Side-chain swaps in a nanobody against MacB

The target comes from the bacterial macrolide export ATP-binding/permease protein MacB: MSNCLQLDHVDYAYGAAKILVLSDVSADFESGKMYAITGPSGAGKSTLLSLLAGLDAPSRGVVRFEGEDIAASGYAKHRREHVSLVFQDHNLIDYLTPEENLRLVSAKADMKILEELGLSREESKRNIMHLSGGQRQRVAVGRALVAPGRAILADEPTGSLDPEMTDEVIHLLQHAAHQIGKCVIVVTHSKRVADSADVVLRLRNKKLNRA

The starting binder is a 126-residue nanobody (VHH): QVQLQESGGGLVQAGGSLRLSCAASERARGVAYLGWFRQGPGKEREFAAAIKYIGRKTYYADSVKGRFTISRDNDKNTVYLQMNSLKPDDTAVYYCAALGKLEAENVRSPSEWDYWGQGTQVTVSS

The site is mostly helical. One stretch of the target presents K112, I113, E115, E116 and L117, and another presents E168, H171, L172, Q174, H175, H178 and Q179. All three binding loops of the nanobody, CDR1, CDR2 and CDR3, reach this surface. Residues are numbered sequentially along each chain, without an antibody numbering scheme.

All structures and binding changes described here are computational predictions, not laboratory measurements. Each candidate makes one swap in the current lead, the best design so far, and is compared with it.

1. V31S changes a CDR1 valine that rests against target Q179 and hydrogen-bonds through its backbone to target H171. The swap is disfavored by the calculation. Serine keeps the backbone bond but loses the packing, and binder R29 comes away from target Q174. New contacts elsewhere, including some to Q179, apparently do not replace the fit of the valine, which stays.

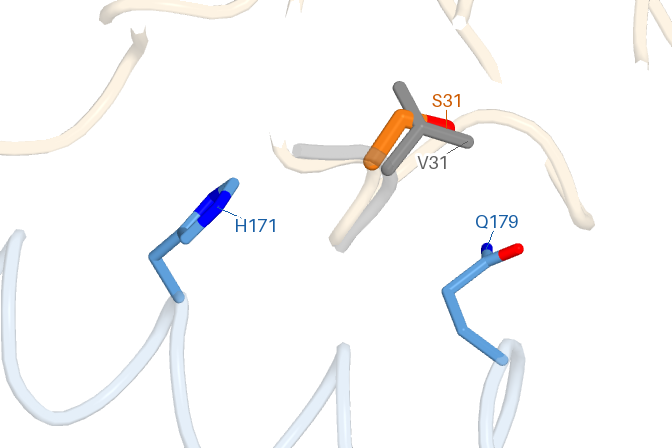
V31S is shown beside target H171 and Q179, with the old side chain in gray, the new one in orange and target residues in blue. In every panel, a dashed line is a polar contact in that particular model; the discussion ignores those that don't recur across predictions.

2. Y53H replaces a CDR2 tyrosine that lies against target E168 and H171. The predicted effect is negative. Histidine still touches H171 and adds a hydrogen bond to it, but no longer packs against E168. The broader coverage of tyrosine may matter more here than an extra polar contact.

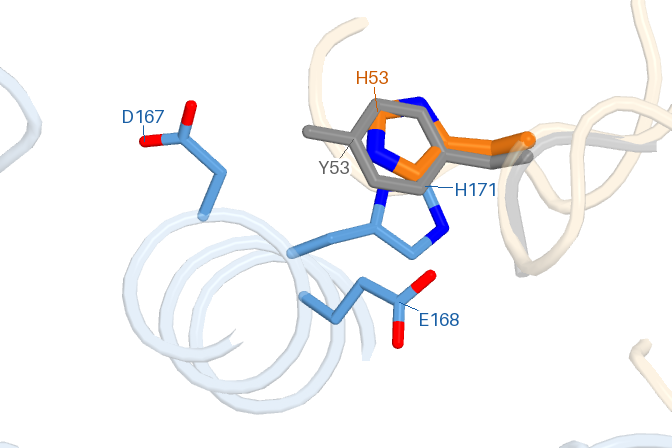
Y53H is shown with target D167, E168 and H171.

3. V31I adds a carbon to the valine that contacts target H171 and Q179. This is expected to reduce affinity. Isoleucine preserves both contacts, but CDR3 loses the hydrogen bonds from binder G100 to target H175 and from binder Y115 to target Q179. The added bulk may disturb the neighboring loop. Since serine also fares worse, valine seems to be about the size this position accommodates.

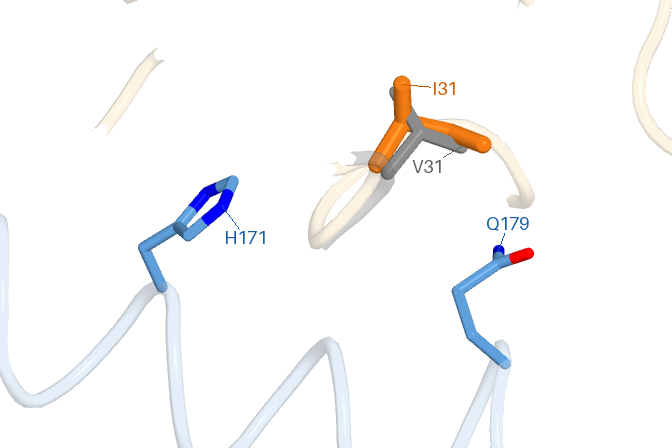
V31I is shown with target H171 and Q179.

4. G30T puts a side chain on a CDR1 glycine whose backbone hydrogen-bonds to target H175. The swap is predicted to impair binding severely. The calculation finds no reliable placement for the nanobody, so there are no new contacts to interpret. One possibility is that threonine, which branches right next to the backbone, is too bulky where the loop meets the helix.

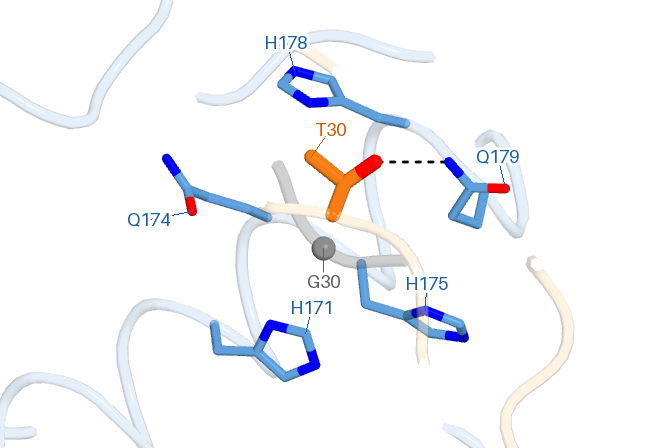
G30T is shown with target H171, Q174, H175, H178 and Q179.

5. Y33R exchanges a CDR1 tyrosine that hydrogen-bonds to target E116. The calculation favors this candidate, and it becomes the current lead. Arginine forms a salt bridge with the same glutamate, while binder E103 gains a hydrogen bond to the backbone of target I113. The likely benefit is that an acidic target residue now has an oppositely charged partner in place of a neutral one.

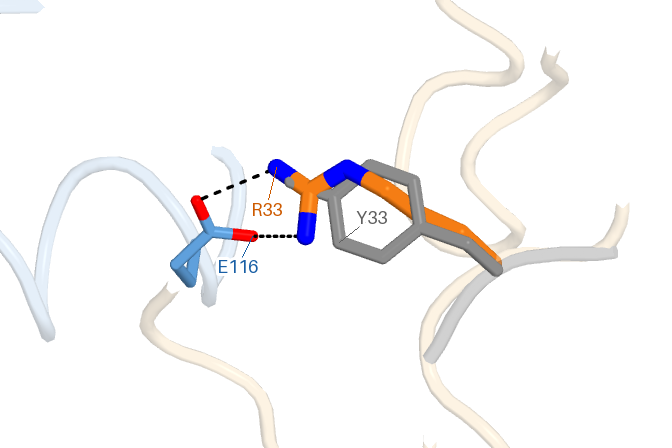
Y33R is shown with target E116.

6. G100N alters a CDR3 glycine that makes a backbone hydrogen bond to target H175. The swap is expected to reduce affinity and is set aside. Asparagine retains that bond and presses against target Q179, which gains a bond to the backbone of binder R27 but loses its bond to binder Y115. The new side chain may crowd out a useful pairing.

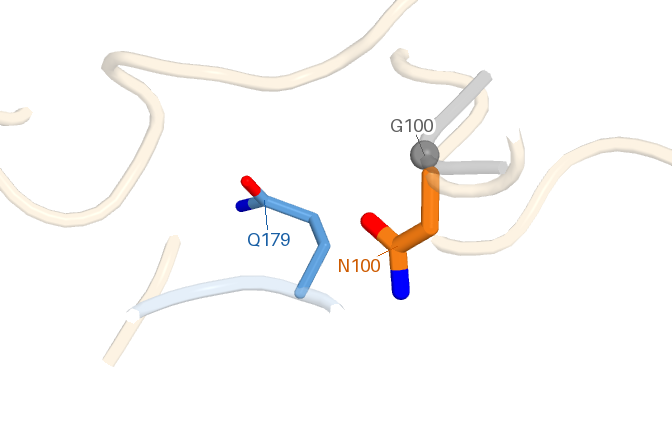
G100N is shown with target Q179.

7. K52R changes a CDR2 lysine that hydrogen-bonds to the backbone of target E115 and meets target E116 through both packing and a salt bridge. The swap is predicted to improve binding and joins Y33R in the current lead. Arginine keeps these interactions and adds a salt bridge to E115, as does binder K57. Its broad guanidinium group probably spans the adjacent glutamates better than the single amine of lysine.

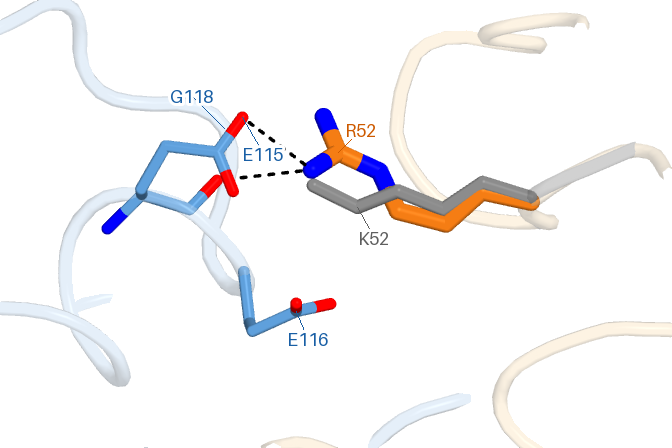
K52R is shown with target E115, E116 and G118.

8. R27I replaces a CDR1 arginine that lies against target H178 and hydrogen-bonds both to it and to the backbone of target G32. The predicted effect is strongly negative. Isoleucine finds no lasting contact, the nanobody shifts, and the salt bridges from binder R52 to target E116 and from binder D75 to target R192 disappear. The long, polar arginine may anchor this edge in a way that a shorter hydrocarbon cannot.

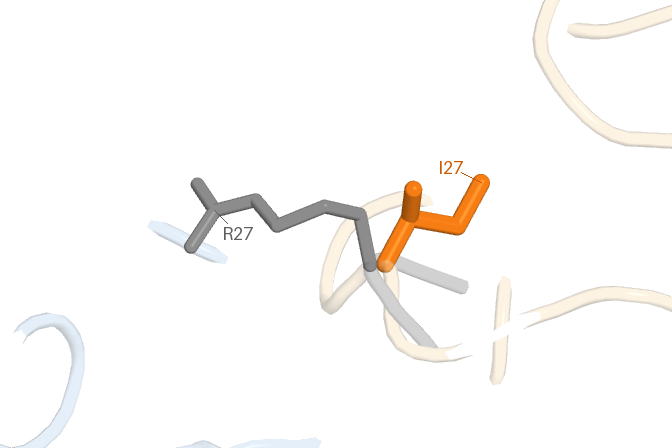
R27I is shown with the old binder superimposed on the new pose and no target residue near enough to draw.

9. G30L places leucine at the glycine whose backbone bonds to target H175. The calculation strongly disfavors it. As with threonine, no trustworthy bound arrangement emerges. Leucine branches farther from the backbone and is entirely nonpolar in its side chain, so bulk is a plausible common cause, though no contacts are available to confirm it.

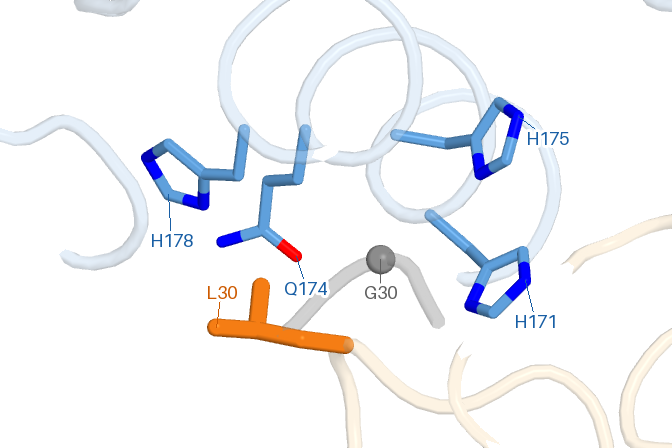
G30L is shown with target H171, Q174, H175 and H178.

10. G30S gives the same glycine, with its bond to target H175, a hydroxyl-bearing side chain. Predicted binding is essentially unchanged, and the current lead keeps glycine. Serine preserves the backbone bond, touches target Q174 and H178, and hydrogen-bonds to target Q179. However, binder R29 trades its contacts with Q174 and H178 for a backbone bond to target H171, and binder R27 releases target G32. A small side chain appears to fit, with gains offset by losses among its neighbors.

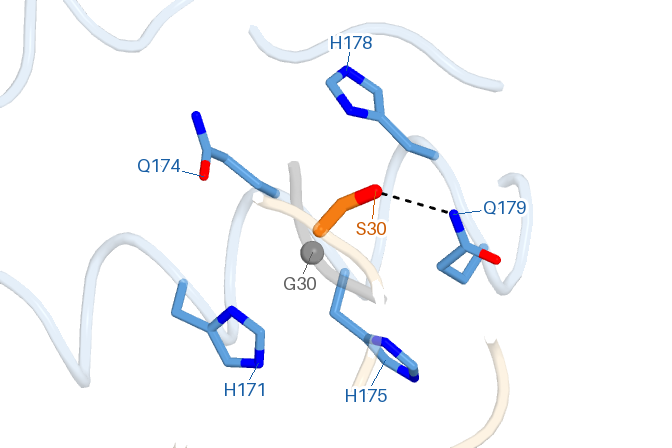
G30S is shown with target H171, Q174, H175, H178 and Q179.

11. G100A adds a methyl group to the CDR3 glycine that bonds to target H175. The predicted effect is neutral, so the swap is not carried forward. The H175 bond is lost, while alanine packs against target Q179 and the backbone of binder R27 bonds to that glutamine. Unlike asparagine, alanine leaves the bond from binder Y115 to Q179 intact, which may explain why it is tolerated.

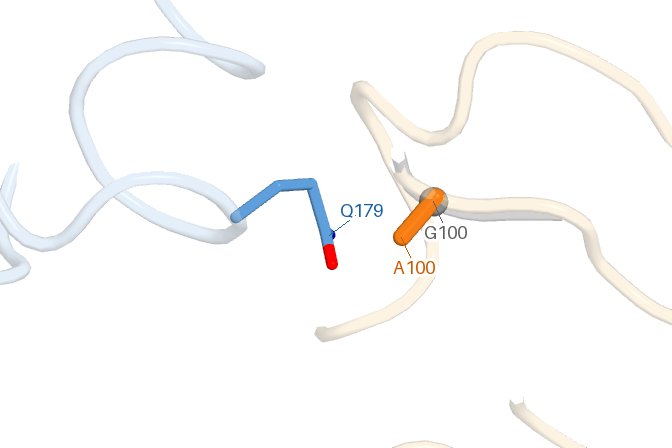
G100A is shown with target Q179.

12. L102D exchanges a CDR3 leucine nestled among target I113, E116 and H175. The swap is expected to reduce affinity sharply. The complex can no longer be modelled with confidence. Aspartate would remove nonpolar packing and bring a negative charge close to E116, and either or both could be responsible.

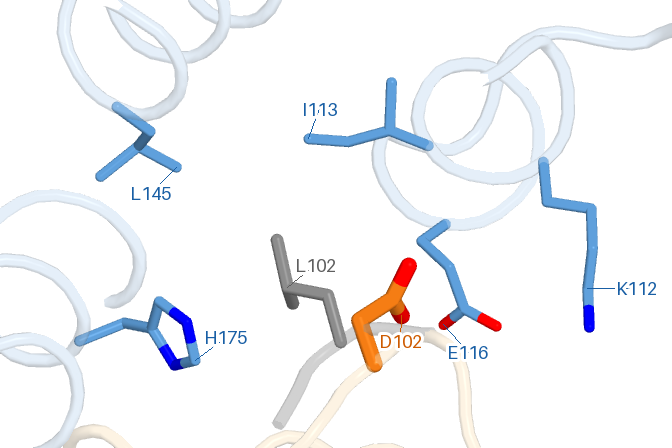
L102D is superimposed on the earlier design's pose, with target K112, I113, E116, L145 and H175.

13. A32L enlarges a CDR1 alanine that only grazes target H171. The calculation shows no clear preference, and alanine stays. Leucine reaches target E116 and H175, binder R33 and Y59 gain polar contacts with target E115, and binder L102 touches target L145. In exchange, binder R52 loses its hold on E116 and binder R27 its bond to target G32. The larger residue seems to redistribute contacts without a net benefit.

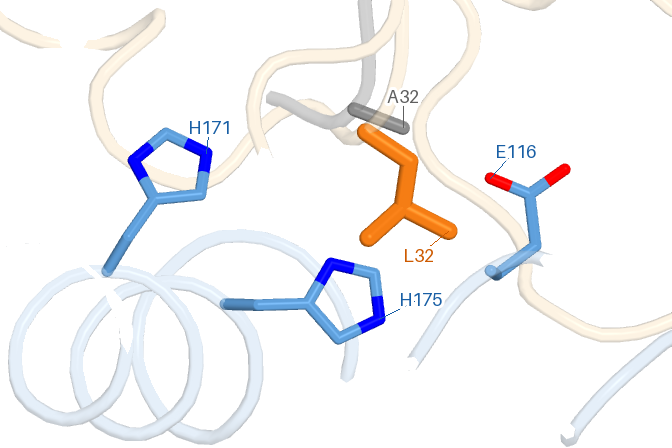
A32L is shown with target E116, H171 and H175.

14. G55R replaces a CDR2 glycine whose backbone hydrogen-bonds to target E168. The swap is expected to enhance affinity, and this candidate becomes the current lead. Arginine keeps the backbone bond and adds a salt bridge to E168. It also comes near the positively charged target R138, but attraction to the glutamate apparently outweighs that repulsion.

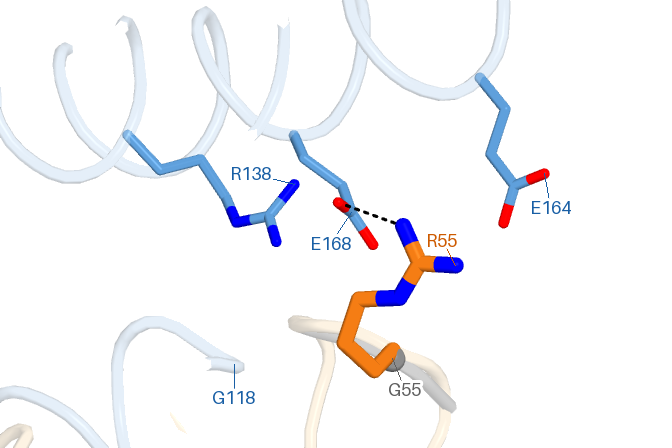
G55R is shown with target G118, R138, E164 and E168.

15. R52Y puts an aromatic ring in place of the arginine that forms salt bridges with target E115 and E116 and bonds to the E115 backbone. This is predicted to impair binding greatly, so arginine remains. Tyrosine only brushes E116, and the losses spread along CDR2: binder Y53 leaves target E168, and binder I54 leaves target L117. Together with the lysine comparison, this suggests that a positive charge here both engages the glutamates and helps seat the loop.

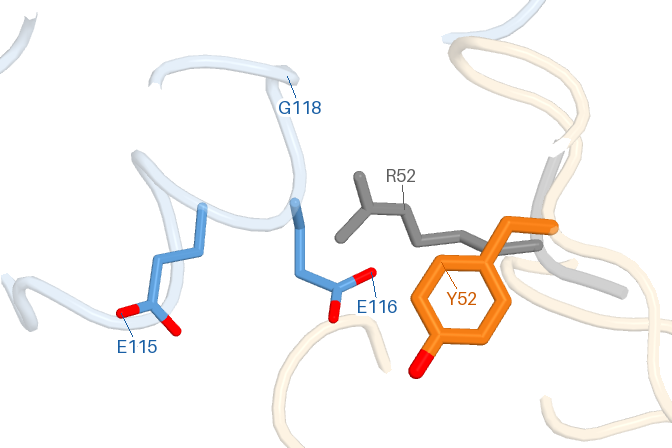
R52Y is shown with target E115, E116 and G118.

The best design overall carries Y33R, K52R and G55R. Its interface is modelled with confidence, and the calculation strongly favors it over the starting nanobody.

Its sequence is: QVQLQESGGGLVQAGGSLRLSCAASERARGVARLGWFRQGPGKEREFAAAIRYIRRKTYYADSVKGRFTISRDNDKNTVYLQMNSLKPDDTAVYYCAALGKLEAENVRSPSEWDYWGQGTQVTVSS

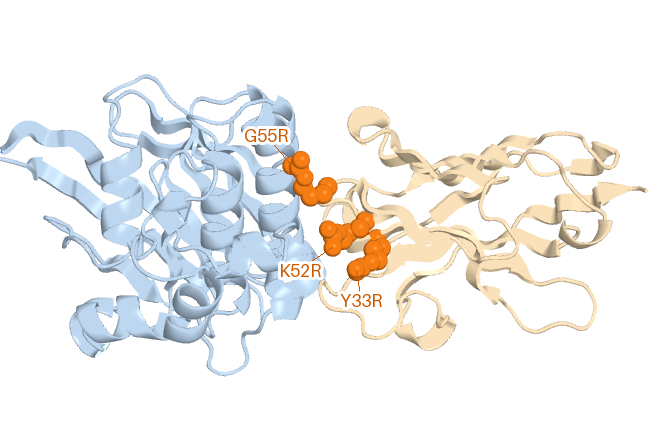
The whole final complex is shown with the target in pale blue, the binder in pale orange and the side chains that differ from the start as orange spheres.

Against this target, the predictions favor arginines facing the site's glutamates: binder R33 with target E116, R52 with target E115 and E116, and R55 with target E168. Each builds on a position that already had a polar contact with one of these residues. A further arginine, binder R27, appears to secure the edge at target G32 and H178.

Alongside these charges, the predictions favor keeping the binder's packing residues: valine at 31, tyrosine at 53 and leucine at 102. Binder I54, which lies against target L117 and L172, and binder Y115, which bonds to target Q179, also belong to the modelled interface, though neither is tested by a swap. Binder positions 30 and 100 are best kept small, with glycine matched by serine at 30 and by alanine at 100.

The changes most strongly disfavored in the binder are a branched side chain at 30, aspartate at 102, and the replacement of arginine by isoleucine at 27 or tyrosine at 52. Extra contacts alone do not ensure better predicted binding: the favored swaps add charge pairing while leaving the neighboring interactions in place.